Nanobody substitutions against a Flavobacteriales RiboL-PSP-HEPN protein

A surface crowded with carboxylates is hard to bind, because each charge that is covered must be compensated for the water it loses. This site on a RiboL-PSP-HEPN domain-containing protein from Flavobacteriales posed that problem, with helices and loops that mixed many glutamates with lysines and a few nonpolar side chains. All structures here were computer models, and the effects on binding were predicted from them rather than measured.

Target sequence: MDNFESVNDFNEAIKEIHILIENANLSISDNLKYRTFNKSSIVLLCGKFESFIEGFLEEFGFYILNNFSNKQLETYIKEHLIDILIKDLDNKKNNPIKRGEILMKFVKILGNDEVLCNEFEINSKFSYGKHGQSEVTKLLKKFGFNEFADSEENKIFYEKFNSLNNIRNNILHQDSTPSLTHQDVENYLAILEMFIENIHKEAIKIISEMKNNYSQQPFGEIGVLG

Starting nanobody: EVQLVESGGGLVQPGGSLTLSCAASGSISGINKLAWYRQAPGKKRELVAGILSLGRTLYMDSVKGRFTISRDNAKNSVYLQMNSLRAEDTAVYYCAAIQKDGFFVTLYWGQGTLVTVSS

Folding the sequences together gives this model.
């Protein structure tokens, strides 16, 4: 899988943000217009990026669960799927039929070399009111992006992303208007675009590694099978 | 409670086209995701195409550009338009609906419809 629809959708959404940036630039001498375009750009940019993260992880999760066996999946993903099943069992204490279905899902994760299909769903949605670095890294780690999420190459992105969310919160919940230029908006956009490119490359790398995973001991080597 | 019935399978020559239909009992408007799978003789069942929770479509590389998945909530139907068919597309095709209730996922399967691509 070389192309994600969510990446294309974000690239289309950027066109709207560029319109706002251009109108801010044309309105520098009109303080009310200038501030309004810049604030609108920040709010729209945050919303489009959140939609990207949720959509991208949904696409990724759907692809990997349908194209790789339990033996090919990364350990982090399998651990998270087991956590989901434990919660499912707790929630279905009084339903023997559903508990039986859940137990069969454990067999699919832990036993046979089987494609899991969409008998599982990994939640890709942000928690209500949570938008910062900790929530992004939490979501990424559910999908096996653990090393990427903790990578030093993302340190600048996380700092700028947290700053962006603070500006958004001030715009939405405070009477004060932050000092904000259309160049600041362009800089935030560039940082987010870089992150999107990097996570897209990481997803392709993870998929390639899973294709090459050999989840069973090679036959014909020393030892007794069975 | 969703029941799915596929139709539209048959024999077709290479390069030909078929439209698969999947009729649902009950409304599919509340279904989280929809998909078409296929299983060729001697192979495992594999995803062909999907409609995700936000309406995005996803296609496996082997069918991208040739197949189109769609849904029609008014007709309670899911479709797979298959163009430029090849011998390797020969399989039993299954419609699937993915329903989510909190953390619980229920996967509904149709019974399958056979597509044979042969000269």
């Amino acid at each position: 899988m070389d192309n994600f629809e969510s990446v294309n959708d974000f690239n289309e959404a950027i066109k709207e943000i560029h319109i706002l940036i251009e109108n801010a630039n044309l309105s520098i001498s009109d303080n009310l217009k200038y501030r309004t375009f810049n604030k609108s750009s920040i709010v729209l940019l945050c919303g489009k990026f959140e939609s990207f993260i949720e959509g991208f992880l949904e696409e990724f999760g759907f692809y990997i669960l349908n194209n790789f066996s339990n033996k090919q999946l990364e350990t982090y993903i399998k651990e998270h799927l087991i956590d989901i099943l434990i919660k499912d069992l707790d929630n279905k204490k009084n339903n023997p039929i559903k508990r039986g279905e859940i137990l069969m899902k454990f067999v699919k994760i832990l036993g046979n070399d089987e494609v899991l299909c969409n008998e599982f769903e990994i939640n890709s949605k942000f928690s209500y009111g949570k938008h910062g670095q900790s929530e992004v890294t939490k979501l990424l780690k559910k999908f096996g992006f653990n090393e990427f999420a903790d990578s030093e190459e993302n340190k600048i992105f996380y700092e700028k992303f947290n700053s962006l969310n603070n500006i958004r919160n001030n715009i939405l919940h405070q009477d004060s208007t932050p000092s904000l230029t259309h160049q600041d908006v362009e800089n935030y956009l560039a940082i987010l675009e870089m992150f999107i490119e990097n996570i897209h490359k990481e997803a392709i790398k993870i998929i390639s590694e899973m294709k090459n995973n050999y989840s069973q001991q090679p036959f014909g080597e020393i030892g007794v099978l069975g | 409670e969703v029941q799915l019935v596929e139709s539209g399978g048959g024999l077709v020559q290479p390069g030909g086209s078929l439209t698969l239909s999947c009729a649902a009992s009950g409304s599919i408007s509340g279904i989280n995701k929809l998909a078409w799978y296929r299983q060729a003789p001697g192979k495992k069942r594999e995803l062909v195409a999907g409609i995700l929770s936000l309406g995005r479509t996803l296609y496996m590389d082997s069918v991208k550009g040739r197949f189109t998945i769609s849904r029609d909530n008014a007709k309670n139907s899911v479709y797979l338009q298959m163009n430029s068919l090849r011998a390797e597309d020969t399989a039993v095709y299954y419609c699937a609906a993915i329903q989510k209730d909190g953390f619980f996922v229920t996967l509904y399967w149709g019974q399958g419809t056979l597509v044979t691509v042969s000269s």

Residues were numbered sequentially along each chain, not by an antibody scheme. Each mutant was made from, and compared with, the best design so far.

Mutant 1. I28T replaced a CDR1 isoleucine that had no consistent contact with the target. As a variant of the starting design, it was predicted to be a stronger binder, and it was carried forward. Thr28 found no partner either, and binder Arg56 stopped resting against target Glu59, so the contacts did not explain the gain.

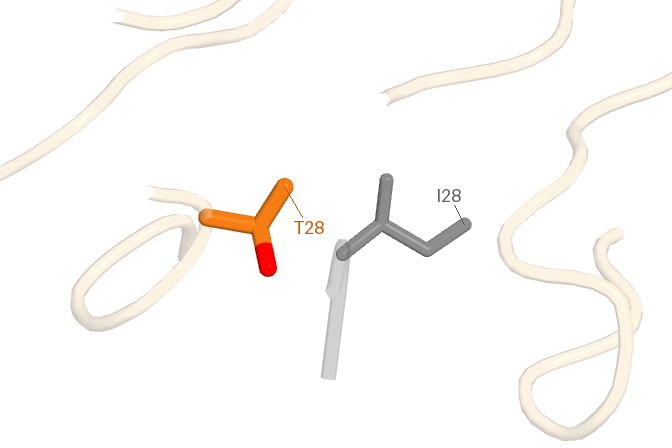
I28T, with the old side chain in gray overlaid on the new pose and the new one in orange; target residues, blue in close-ups, were too distant to draw. The close-ups each come from a single predicted structure, whose polar contacts are dashed; some don't hold up in repeat predictions, and the text doesn't count them.

Mutant 2. S53R changed a CDR2 serine that hydrogen-bonded to target Glu58 through both backbone and side chain. Taken on its own, it appeared to disfavor binding strongly in the model, and it was dropped. Arg53 formed a salt bridge with Glu58 but lost both hydrogen bonds and came close to the like charge of target Lys125. The ion pair probably could not make up for those costs.

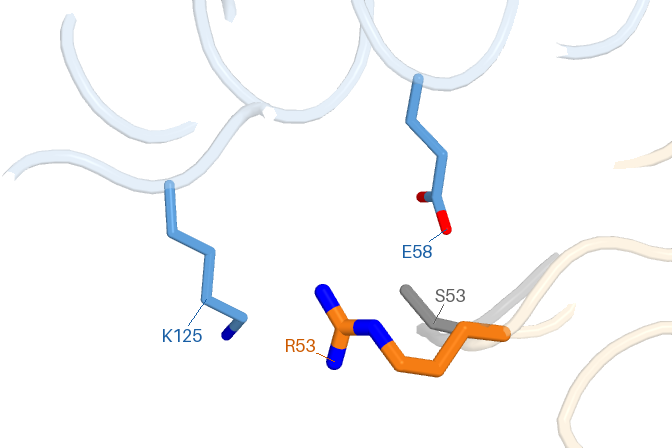
S53R with target Glu58 and Lys125.

Mutant 3. L107H altered a CDR3 leucine that lay against target Cys117 and Glu119. The predicted call was worse, so leucine stayed. His107 reached Glu119 but not Cys117, suggesting that the polar ring covered this loop less well than leucine.

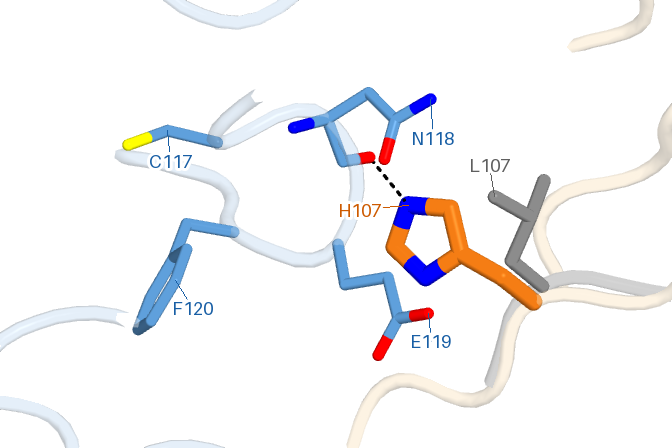
L107H with the target loop from Cys117 to Phe120.

Mutant 4. L52H replaced the CDR2 leucine nestled against Glu58, Glu59 and Phe62 on a target helix. This mutant was predicted to be a much weaker binder and was set aside. It gave no reliable model of the complex, though histidine plausibly made a poor match for the phenyl ring and the glutamates' methylene groups.

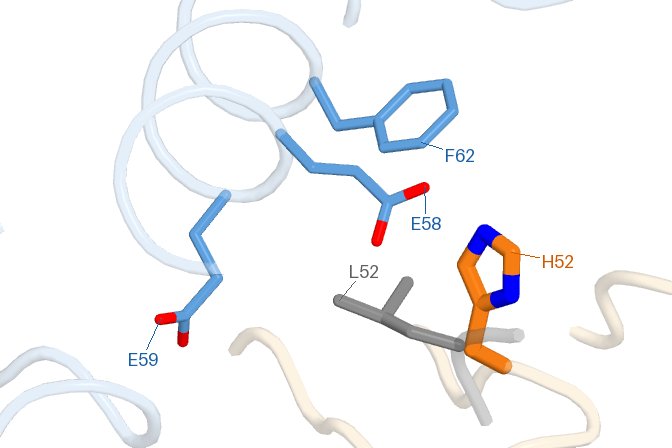
L52H with target Glu58, Glu59 and Phe62.

Mutant 5. K33A truncated a CDR1 lysine that lay along target Glu58 and Phe62 and formed salt bridges with Glu58 and Glu121. By itself, the substitution appeared to weigh heavily against predicted binding, and lysine was retained. The complex could not be modelled with confidence. Alanine presumably lacked both the charge to link the two carboxylates and the length to reach Phe62.

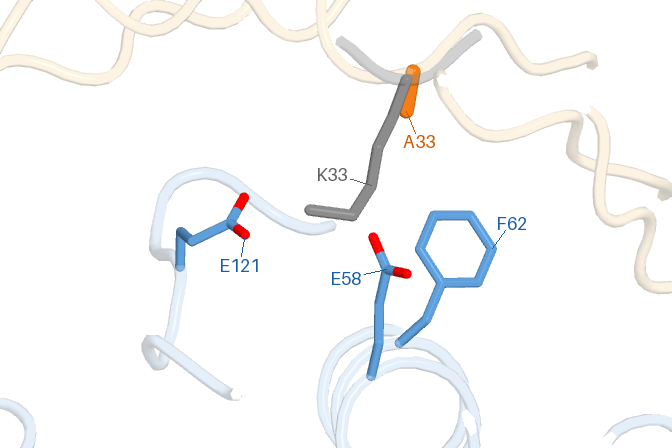
K33A, overlaid on the earlier pose, with target Glu58, Phe62 and Glu121.

Mutant 6. R56T and L107D came together. In CDR2, Arg56 had touched target Glu5 and Ser6 and paired with Asp9, while in CDR3, Leu107 had covered target Cys117 and Glu119. The computed verdict was far worse, and neither was kept. No dependable pose emerged. Removing a positive charge and adding a negative one probably suited this acidic site badly, but the two effects could not be separated here.

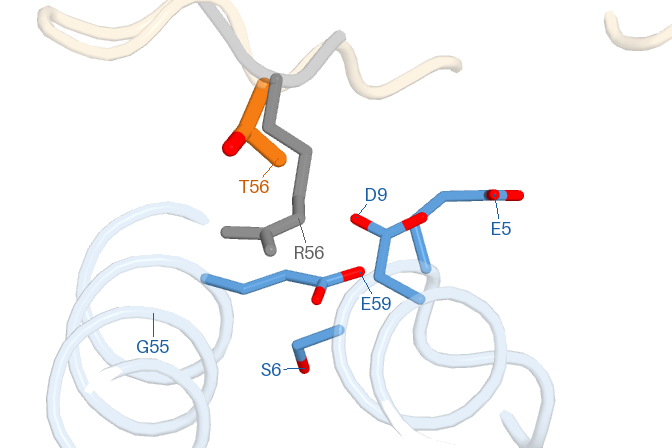
R56T, overlaid on the earlier pose, with target Glu5, Ser6 and Asp9.

Mutant 7. R56T alone removed the same arginine from beside target Glu5, Ser6 and Asp9. It was predicted to bind much more weakly than the best design so far and was discarded. Thr56 kept only the Glu5 contact; binder Leu54 gained target Glu54, and binder Met60 lost target Tyr63. This substitution was thus enough for a large loss without L107D, probably because arginine's reach and charge both counted.

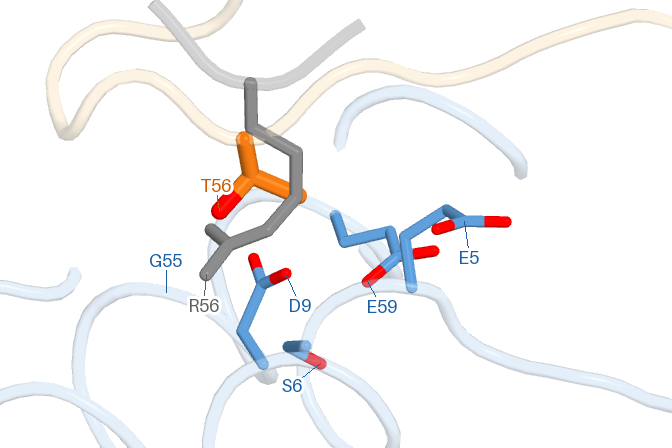
R56T with target Glu5, Ser6, Asp9 and Glu59.

Mutant 8. A35Y and R56Y put tyrosines in place of CDR1 Ala35, which only grazed target Phe62, and Arg56, the partner of target Glu5, Ser6 and Asp9. Together they appeared to disfavor modelled binding strongly, and both were dropped. The nanobody's placement was uncertain. Losing the arginine might have been sufficient, as in mutant 7, so the effect of Tyr35 remained unknown.

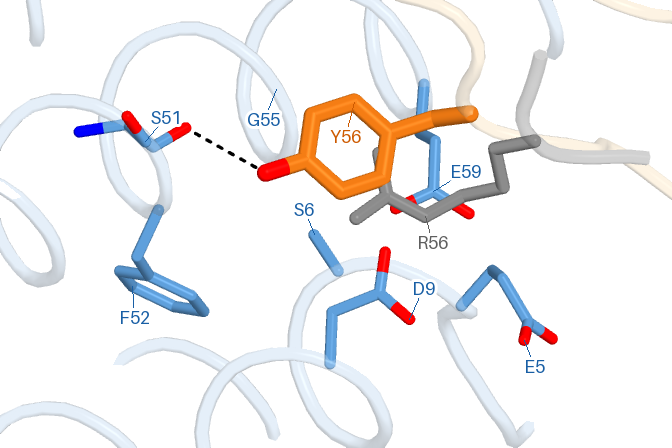
R56Y with target Glu5, Ser6, Asp9 and Ser51.

Mutant 9. S53G removed the hydroxyl bonded to target Glu58, and F103N replaced a CDR3 ring that brushed target Ile84, Lys87, Asp88 and Asn91. The prediction came out worse, and the pair was not kept. Gly53 held the backbone hydrogen bond, while Asn103 only skimmed Asp88. Binder Leu54 added contact with target Glu54 and a backbone bond to Glu58. The missing hydroxyl, the missing ring or both could have outweighed these additions.

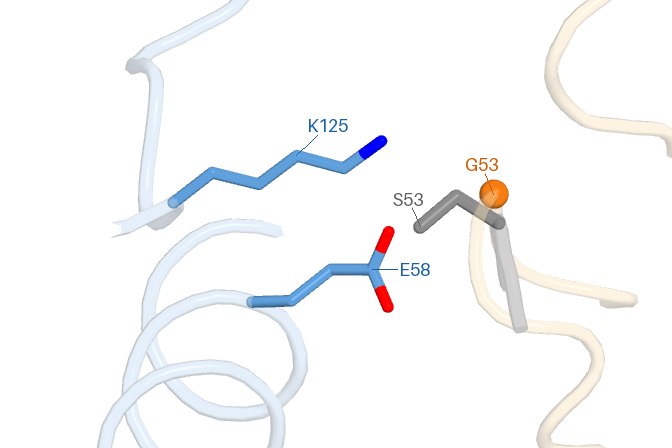
S53G with target Glu58 and Lys125.

Mutant 10. S53D changed the same Glu58-bonded serine, and V105I enlarged a CDR3 valine that touched target Glu119 and Glu121 and bonded through its backbone to target Lys105. The mutant was a weaker predicted binder and was set aside. Both backbone bonds survived, and Ile105 lay against target Phe120 and Glu121. However, Asp53 put a negative charge beside Glu58, binder Asp61 approached target Asp2, and binder Leu58 shifted from target Phe62 to Tyr63. Repulsion was a plausible cause, although neither substitution was tested alone.

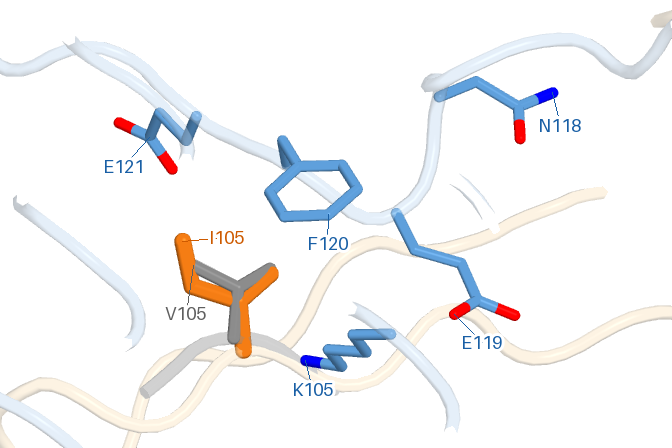
V105I with target Lys105, Glu119, Phe120 and Glu121.

Mutant 11. I98R replaced a CDR3 isoleucine in marginal contact with target Asn118. On its own, it appeared to disfavor binding in the model, so isoleucine stayed. Arg98 pressed against target Asn118 and Glu121 and formed a salt bridge with the latter, while binder Asp61 again neared target Asp2. Since binder Lys33 already paired with Glu121, another cation may not have repaid the cost of shedding its water.

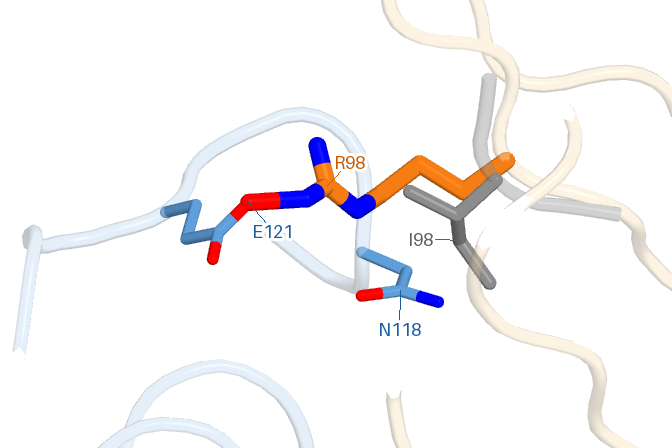
I98R with target Asn118 and Glu121.

Mutant 12. F103L exchanged the phenylalanine that lightly touched target Ile84, Lys87, Asp88 and Asn91 for leucine. The predicted call was better, and F103L joined I28T in the best design so far. Leu103 settled against Lys87 and Asp88, although binder Phe104 lost contact with target Lys98. The smaller, still nonpolar side chain probably fitted this helix more closely than the ring.

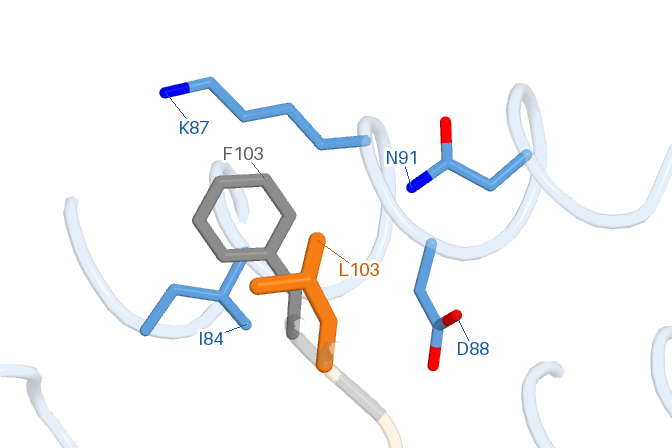
F103L with target Ile84, Lys87, Asp88 and Asn91.

Mutant 13. L52F enlarged the leucine seated on target Glu58, Glu59 and Phe62. The result was predicted to be a far weaker binder and was dropped. Phe52 touched the same residues, but binder Ser53 lost both hydrogen bonds to Glu58, and binder Lys64 lost a salt bridge with target Glu5. The ring seemed to keep its own contacts at the expense of its neighbor's.

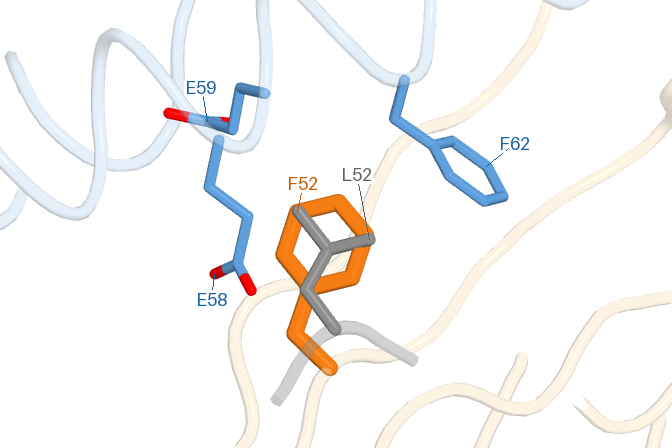
L52F with target Glu58, Glu59 and Phe62.

Mutant 14. L52R placed a positive charge where leucine met target Glu58, Glu59 and Phe62. Taken alone, it appeared highly unfavorable to predicted binding, and leucine remained. No trustworthy pose was obtained. Despite the nearby glutamates, this position probably depended on compact nonpolar packing more than on opposite charge.

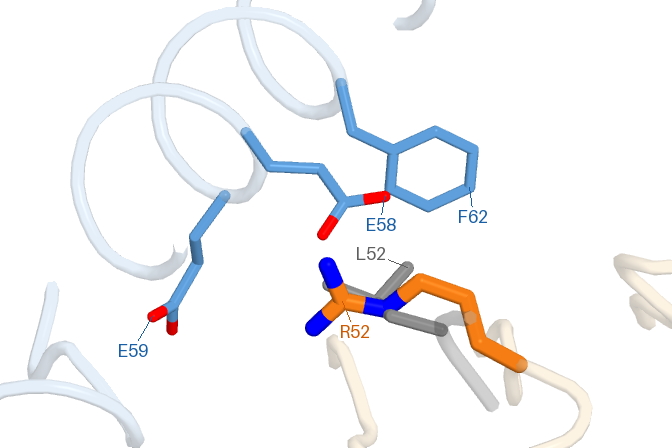
L52R with target Glu58, Glu59 and Phe62.

Mutant 15. L52Y replaced that leucine on target Glu58, Glu59 and Phe62, while F104I replaced a CDR3 ring lying against target Glu101, Ile102 and Lys105. The computed verdict was far worse, and neither was retained. The model was too uncertain to assign new contacts. Tyr52 was a likely contributor, given L52F, but the part played by Ile104 was unresolved.

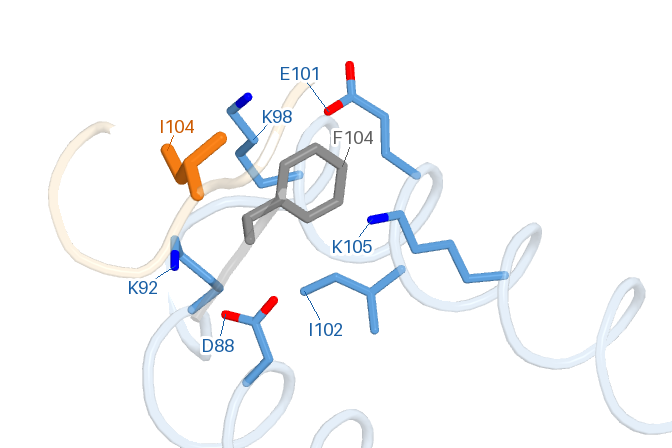
F104I, overlaid on the earlier pose, with target Asp88, Glu101, Ile102 and Lys105.

Mutant 16. A35W enlarged the alanine that just reached target Phe62, and G55D changed a CDR2 glycine with no lasting target contact. This mutant was predicted to be a stronger binder, and both substitutions were kept. Trp35 rested against target Phe62 and Asn118, while Asp55 had no regular partner. Binder Arg56 left target Glu5 and hydrogen-bonded to target Ser51, and binder Tyr59 met Glu5. Binder Lys33 and Leu47 lost packing against target Glu58 and Phe62, respectively. The indole may have filled a gap between helix and loop, but Asp55 could also have helped by reshaping CDR2.

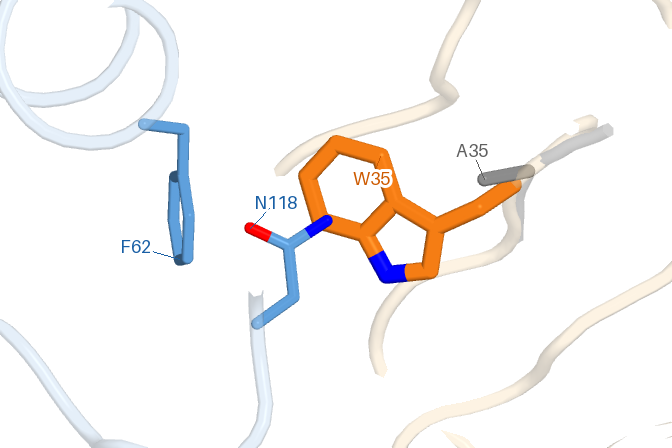
A35W with target Phe62 and Asn118.

The best design overall was mutant 16, carrying I28T, A35W, G55D and F103L. It was predicted to bind far better than the start, and its interface was modelled with confidence.

Final nanobody: EVQLVESGGGLVQPGGSLTLSCAASGSTSGINKLWWYRQAPGKKRELVAGILSLDRTLYMDSVKGRFTISRDNAKNSVYLQMNSLRAEDTAVYYCAAIQKDGLFVTLYWGQGTLVTVSS

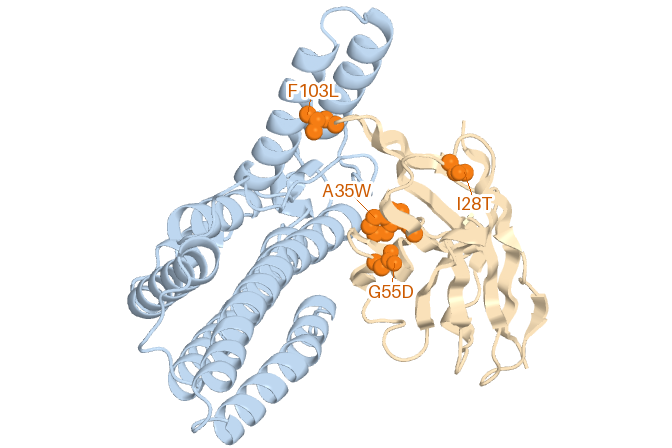
The final complex, with the target in pale blue, the nanobody in pale orange and the side chains that differed from the start as orange spheres.

The predictions favored a binder built around target Glu58, Phe62 and Glu121. On the nanobody, that meant lysine at 33 for charge and reach, leucine at 52 for compact packing, serine at 53 for hydrogen bonds, and arginine at 56, although its partners shifted between designs. In CDR3 they favored aliphatic side chains at 98, 103 and 107, alongside Lys100 paired with target Glu121 and Phe104 against target Ile102. Binder Trp35 and Asp55 were supported only as a pair, and Thr28 helped for no evident reason. The predictions argued against aromatic or polar replacements at 52, against removing the cations at 33 and 56, and more tentatively against placing acids beside target carboxylates. They also discouraged adding arginine merely because a glutamate lay nearby: at 53 and 98 it made a salt bridge and still weakened predicted binding.